# Reading the binding surface of ribosome-binding factor A

A lone phenylalanine sits among the helices, strands and loops that form this site on ribosome-binding factor A, a protein from Pseudomonadota that helps the small ribosomal subunit mature. An 84-residue minibinder was altered against it, each trial starting from the running best. All structures and changes in binding were computed, with nothing measured in a lab.

Target: MTRSRKSSSQGPTQRQLRVGEEIRHILATILSRGDYSHPLLEEASVIVTEVRISPDLKHAKVFITSLGGKKMEAVVKILNEASSQLRNSLGRALTIKYTPQLQFKADTTFEEAAKIATLLHSDHVAQDLKKK

Starting binder: QSILEEVIEEYRNGELSTAEGILSKVEELERDYGDEDINIRNSIKFLLKEIKNGKYSTEEDIMELIPMLILVVLIIERILKANQ

In silico complex, binder last:
């Protein structure tokens, strides 16, 4: 007998949250150790900011940002191309029965930081012009 | 006041105009948040490594560090908020 009541769509269950947090930590470890080698990923420090896992625990959206360059689109593409290899490494560390399929997405944090930095730089330049 | 607001104020006060000033702020973030989460720790360690190993001597070089510092701050805030 499967579940007789439909889960609420308001937010993730505690199970989803725990698995998502576990995946976020494991992927951070895998990516920081360089268990696979790709020059772009070694130059860019990939930070996993959030993992959203589906109710059936079979699909995970992995939100990432990159330190050390303006290569977010390329990093996301490379991570998605390597998703099967990363899933295999994840599966060795996870204790759950089914390792979720991974889809990597760019975090909005990277774009927000760039906007703030641009604004601060513009203000700084305006102040310098006044002094001259 | 938020971490981001502190950084913005420090930038405007000229406290983040040198690699040493930025390093001091990042070391503060490490002390305050470095043990909260592996992704926070990794982002701080990356920036510390960049500052200590990089050649950030010109004003233009220092301006490359500011976006990275802001990004680290936003990562900290996002992860701490998500863990609420």
């Amino acid at each position: 007998m499967t579940r007789s009541r439909k889960s609420s769509s308001q937010g993730p269950t505690q199970r989803q949250l725990r698995v998502g947090e576990e995946i976020r930590h494991i992927l951070a470890t895998i990516l920081s150790r360089g268990d696979y080698s790709h020059p772009l990923l070694e130059e860019a420090s990939v930070i996993v900011t959030e993992v959203r896992i589906s109710p059936d625990l079979k699909h995970a959206k992995v939100f990432i940002t990159s330190l050390g360059g303006k290569k977010m689109e390329a990093v996301v593409k490379i991570l998605n191309e390597a998703s099967s290899q990363l899933r295999n490494s994840l599966g060795r560390a996870l204790t759950i029965k089914y390792t979720p399929q991974l889809q990597f997405k760019a975090d909005t944090t990277f774009e927000e930081a760039a906007k703030i930095a641009t604004l601060l730089h513009s203000d700084h330049v305006a102040q310098d012009l006044k002094k001259k | 006041q938020s971490i981001l607001e502190e950084v913005i104020e420090e930038y405007r006060n000229g406290e983040l105009s040198t690699a040493e000033g930025i390093l001091s702020k990042v070391e503060e973030l490490e002390r305050d948040y470095g043990d909260e989460d592996i992704n926070i720790r990794n982002s701080i360690k990356f920036l510390l490594k960049e500052i200590k190993n990089g050649k950030y001597s010109t004003e233009e070089d220092i301006m490359e560090l500011i976006p990275m510092l802001i990004l680290v701050v936003l990562i900290i805030e996002r992860i701490l908020k998500a863990n609420q």

Swaps always name binder residues, and the residues they touch belong to the target.

## Trial 1: p.Arg12Lys

Arg12, in the binder's first helix, formed a salt bridge with target Asp123. Lysine in its place was predicted to be neutral and was not kept. It only grazed Leu120 and Asp123, suggesting that the bridge contributed little.

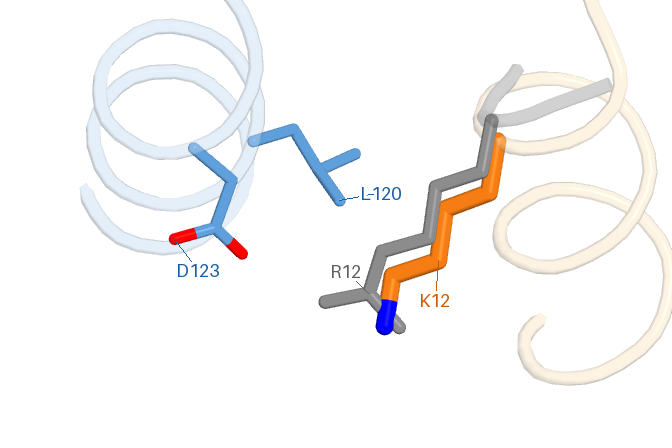
The p.Arg12Lys swap near target Leu120 and Asp123, with the old side chain gray, the new one orange and target residues blue. Dashes in these pictures mark polar contacts in a single prediction; the text follows the consensus of the predictions, so the two can differ.

## Trial 2: p.Tyr11Phe/p.Ile79Thr

Binder Tyr11 rested on target Leu120 and His124, while Ile79, in the fourth helix, brushed Arg24, Val48 and Thr49. The pair was predicted to be strongly deleterious and was discarded. Phe11 held only Leu120, Thr79 had no lasting partner, and some packing on the target's strands disappeared. Neither swap could be blamed individually.

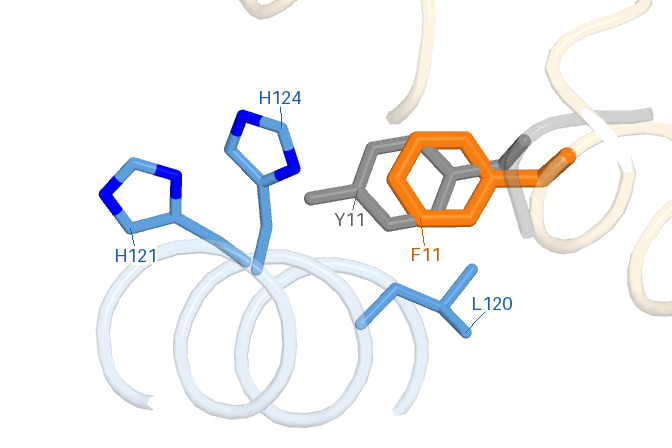
The p.Tyr11Phe swap beside target Leu120, His121 and His124.

## Trial 3: p.Asn39Gln

From the binder's third helix, Asn39 lay against target Ile47 and Val48 and hydrogen-bonded to the Val48 backbone. The prediction for glutamine was neutral, so asparagine stayed. Gln39 touched Ala28 and Ile47 but lost the backbone bond. A new hydrogen bond from binder Asn42 to target Ser32 may have compensated.

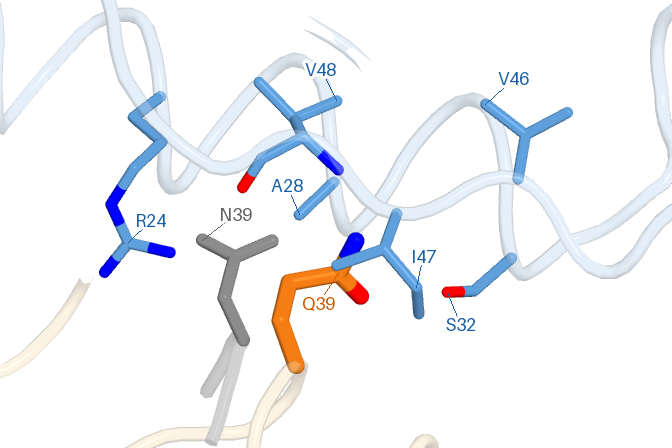
The p.Asn39Gln swap with target Ala28, Ile47, Val48 and their neighbors.

## Trial 4: p.Leu74Tyr

Leu74, in the binder's fourth helix, nestled against target Thr109, Glu112 and Ala113. Tyrosine was predicted to be deleterious and was dropped. It kept those partners and reached Ile116, but binder Ser43, Phe46 and Ile75 each lost packing. The larger ring may have shifted how the binder sat.

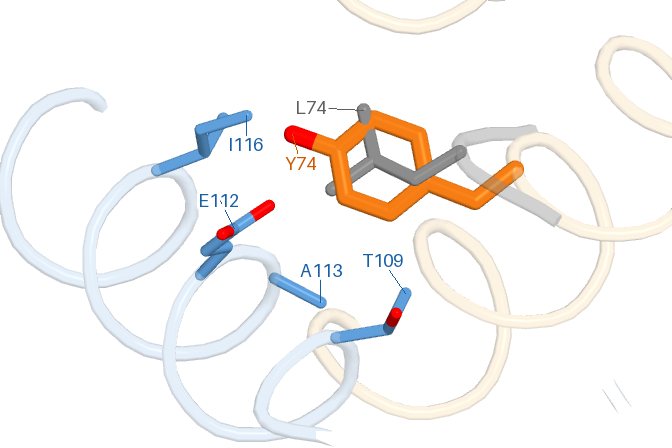
The p.Leu74Tyr swap against target Thr109, Glu112, Ala113 and Ile116.

## Trial 5: p.Ile70Tyr

One turn earlier, binder Ile70 covered target Ala113, Ile116 and Ala117. This swap was predicted to be deleterious, and isoleucine remained. Tyr70 added Leu120, while binder Leu71 lost touch with Ala113. Alanines let helices approach closely, and a bulky ring probably hindered that fit.

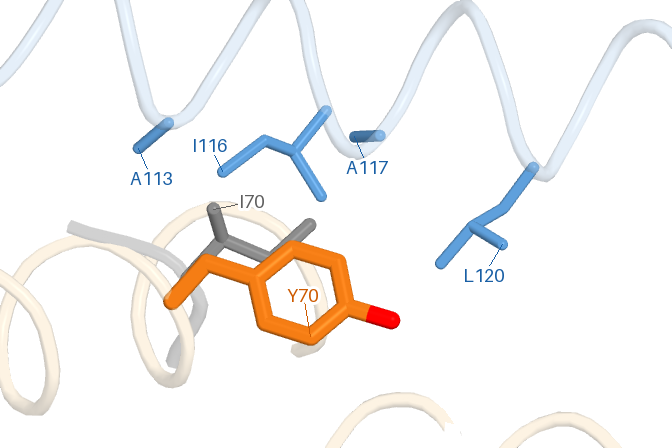
The p.Ile70Tyr swap facing target Ala113, Ile116, Ala117 and Leu120.

## Trial 6: p.Pro67Val/p.Arg78Lys

In the same binder helix, Pro67 touched target Ala117, and Arg78 formed salt bridges with Glu50 and Asp107 while lying near the like-charged Arg52. Together the swaps were predicted to be beneficial, and both entered the running best.

Val67 spread across Phe110, Ala114 and Ala117. Lys78 kept the Asp107 bridge, hydrogen-bonded to Thr109 and no longer crowded Arg52. Wider hydrophobic coverage, removal of a helix-straining proline or reduced repulsion could each have helped, but the swaps were not tested separately.

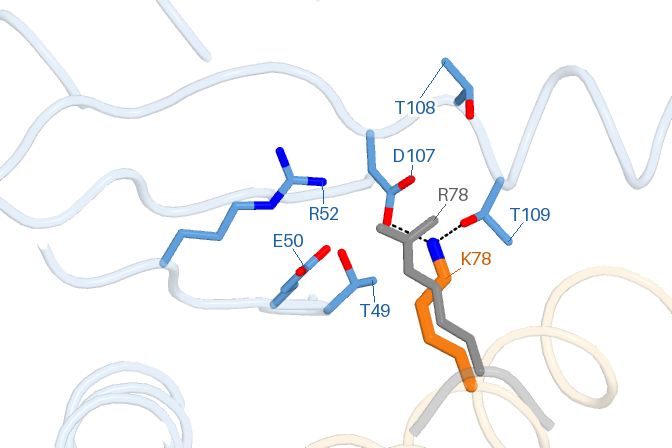
The p.Arg78Lys swap among target Glu50, Arg52, Asp107 and Thr109.

## Trial 7: p.Leu74His

In the running best, binder Leu74 touched target Thr109, Glu112, Ala113 and Ile116. Histidine was rejected, with a strongly deleterious prediction. It retained only Thr109 and Ala113. Taken with the tyrosine result, this suggested that a flexible, nonpolar side chain suited the spot better than a flat ring bearing polar atoms.

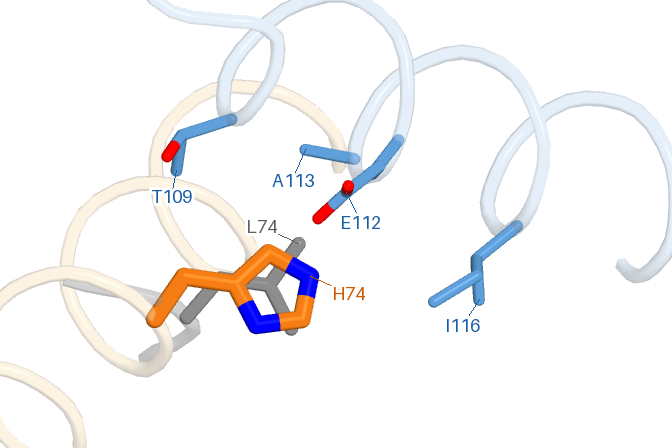
The p.Leu74His swap beside target Thr109, Glu112, Ala113 and Ile116.

## Trial 8: p.Arg12Asn

Binder Arg12 still paired with target Asp123. Replacing it with asparagine was predicted to be neutral, leaving the running best unchanged. Asn12 made no persistent contact. As with lysine, the bridge seemed dispensable, perhaps because water competes well for charges at an interface's edge.

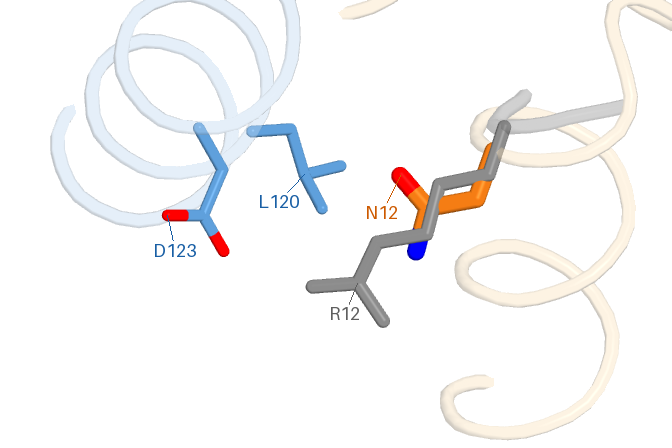
The p.Arg12Asn swap near target Leu120 and Asp123.

## Trial 9: p.Ile75Phe

Ile75, on the binder's fourth helix, leaned on Ile47 in a target strand. Phenylalanine was predicted to be strongly deleterious and went no further. The ring touched Ile47 and Thr49, but binder Leu71 and Lys78 both lost hold of target Thr109. Its bulk may have levered them away.

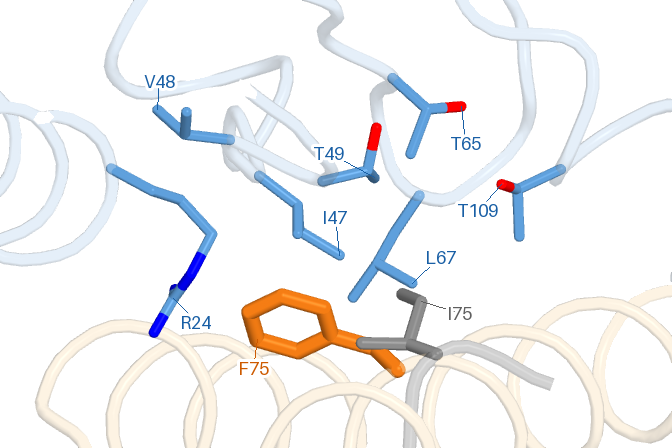
The p.Ile75Phe swap with target Ile47, Thr49, Thr109 and surrounding residues.

## Trial 10: p.Asp37Arg

Asp37, in a binder loop, formed a salt bridge with target Arg24 but also sat near the negative Glu21. The charge reversal was predicted to be deleterious and was set aside. Arg37 kept only a backbone hydrogen bond to Arg24, and binder Ile38 lost its packing on His25, Ala28 and Thr29. Pairing with Arg24 apparently mattered more than avoiding Glu21.

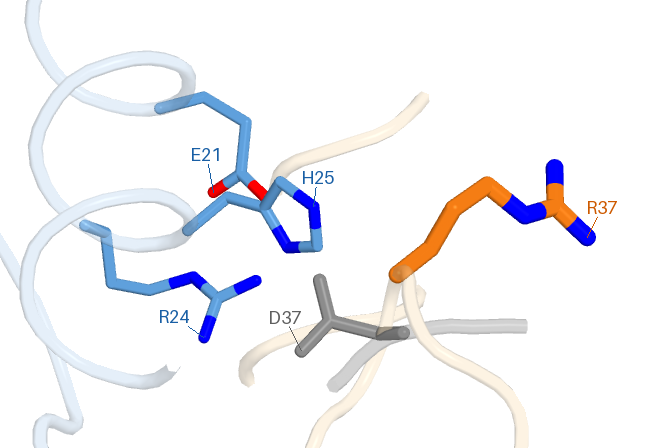
The p.Asp37Arg swap near target Glu21, Arg24 and His25.

## Trial 11: p.Asn39Thr

Binder Asn39 still touched target Ile47 and Val48, bonding to the latter's backbone. Threonine was predicted to be beneficial and joined the running best. It preserved that hydrogen bond and added one to Arg24, while binder Leu47 picked up target Leu67. A short side chain with a hydroxyl seemed well placed to link the target's helix and strand.

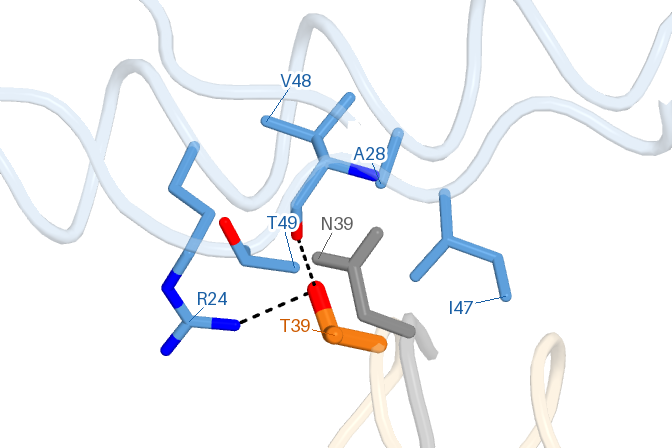
The p.Asn39Thr swap beside target Arg24, Ile47 and Val48.

## Trial 12: p.Leu71Gln

Leu71, in the binder's fourth helix, sat against target Leu67, Thr109 and Phe110. The prediction for glutamine was beneficial, and it was carried forward.

Gln71 still lay on Thr109 and Phe110, but now hydrogen-bonded to Thr65 and the backbones of Ser66 and Gly68. Its amide probably satisfied polar groups that leucine could only cover. Elsewhere, binder Glu50 gained a salt bridge with target Lys70, while binder Lys78 left Asp107 and Thr109 and settled against target Glu50.

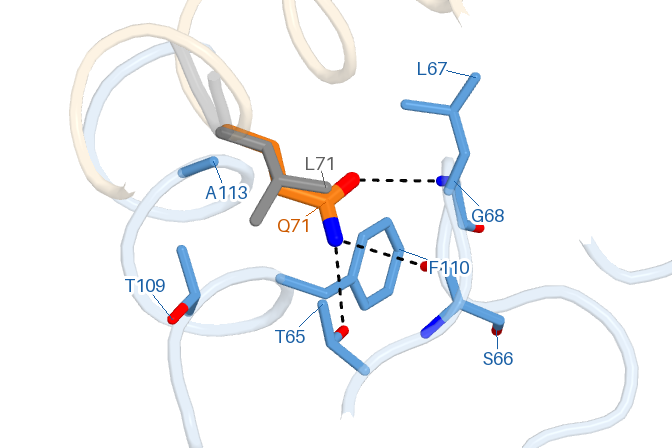
The p.Leu71Gln swap among target Thr65, Ser66, Gly68, Thr109 and Phe110.

## Trial 13: p.Glu59Phe

Glu59, early in the binder's fourth helix, only skimmed target His121. Phenylalanine was predicted to be neutral and was not adopted. It did settle against His121, but this peripheral contact seemingly added little.

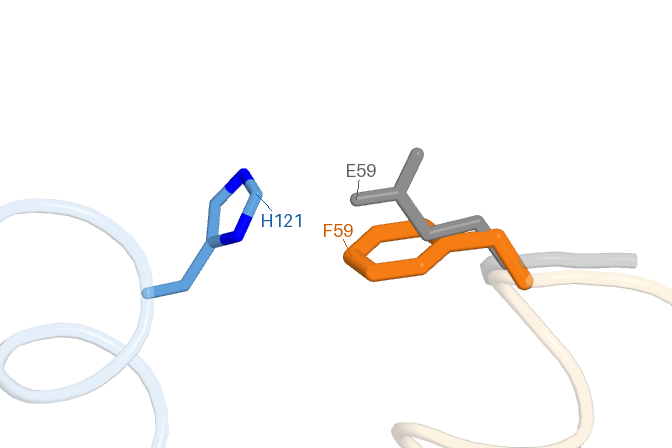
The p.Glu59Phe swap next to target His121.

## Trial 14: p.Phe46Asn

Phe46, in the binder's third helix, lay over target Ser45 and Ile47. With a neutral prediction, asparagine did not displace it. Asn46 touched only Ser45, while binder Gln71 gained contact with target Leu67. The ring appeared to be inessential.

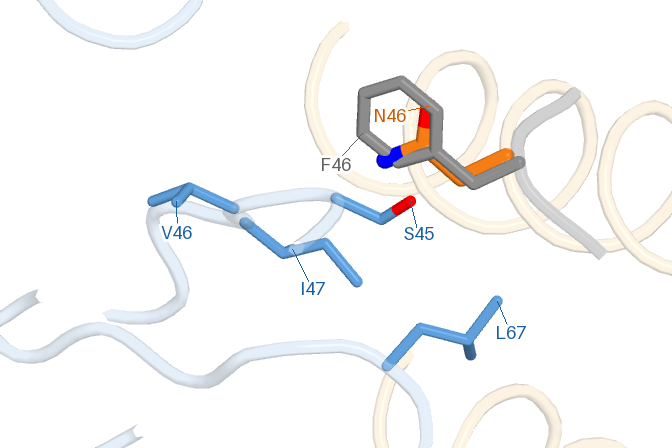
The p.Phe46Asn swap near target Ser45, Val46, Ile47 and Leu67.

## Trial 15: p.Tyr11His

By now, binder Tyr11 rested only on target Leu120. Histidine was predicted to be neutral, so tyrosine stayed. His11 touched both Leu120 and His124, suggesting that either ring could cover Leu120 and that reaching His124 counted for little.

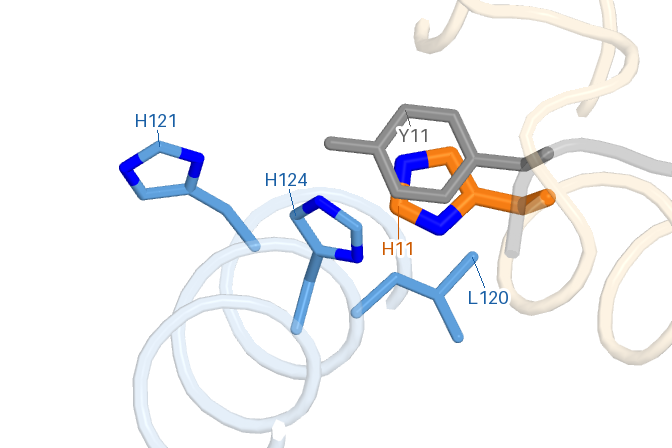
The p.Tyr11His swap beside target Leu120, His121 and His124.

## Trial 16: p.Met63Tyr/p.Met68Lys

On the binder's fourth helix, Met63 touched target Ala117 and His121, and Met68 touched Leu67 and Gly68. The combination was predicted to be neutral and was not retained. Both replacements kept those partners, and Tyr63 added hydrogen bonding to Thr118, but binder Glu50 lost its bridge to target Lys70. Gains and losses may have cancelled.

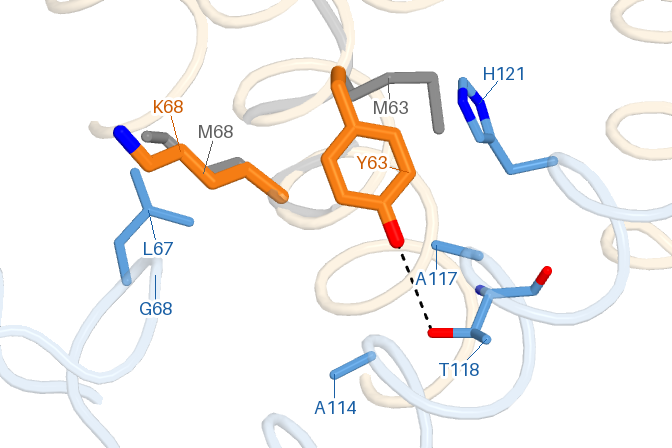
The p.Met63Tyr/p.Met68Lys swaps with target Leu67, Gly68, Ala117, Thr118 and His121.

## Trial 17: p.Thr39Ile/p.Lys78Arg

Binder Thr39 hydrogen-bonded to target Arg24 and the Val48 backbone, while Lys78 formed a salt bridge with target Glu50. These swaps were predicted to be deleterious together, and neither was kept. Ile39, lacking a hydroxyl, merely rested on Arg24. Arg78 traded Glu50 for bridges to Asp107 and Glu112 and a hydrogen bond to Thr109. The lost bonds at position 39 were a plausible cause, though arginine may have shared the blame.

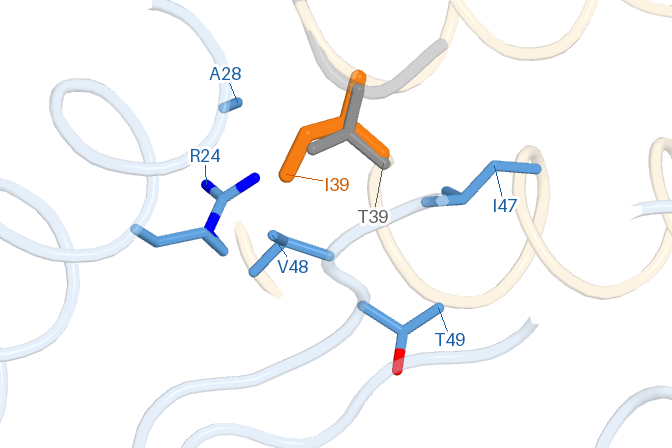
The p.Thr39Ile swap beside target Arg24, Ile47 and Val48.

## What this target wants

The overall best came from trial 12 and carried p.Asn39Thr/p.Pro67Val/p.Leu71Gln/p.Arg78Lys. It was predicted to be a large improvement on the start, with a confidently modelled interface.

Final binder: QSILEEVIEEYRNGELSTAEGILSKVEELERDYGDEDITIRNSIKFLLKEIKNGKYSTEEDIMELIVMLIQVVLIIEKILKANQ

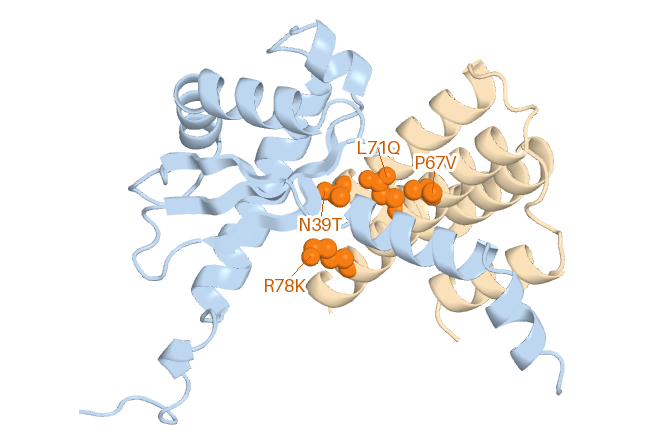
The final complex, with the target pale blue, the binder pale orange and side chains that differ from the start as orange spheres.

The predictions favored aliphatic side chains along the binder's fourth helix: Ile70 and Leu74 against the target helix around Ala113 and Ile116, and Ile75 against Ile47. Every ring tried at those positions was predicted to be deleterious. Val67 over target Phe110 and Lys78 beside target Glu50 also belonged to the favored design, although they earned their place only as a pair.

Where the target offered backbone groups, the predictions favored polar partners of the right reach: threonine at binder position 39 for Val48 and nearby Arg24, and glutamine at 71 for the stretch from Thr65 to Gly68. They also favored keeping binder Asp37 opposite target Arg24 over reversing its charge.

Binder positions 12, 46 and 59 tolerated the swaps tried, as did 11 with histidine. Extra contacts alone were a poor guide, and the predictions argued against added bulk that reached new target residues while loosening its neighbors' hold.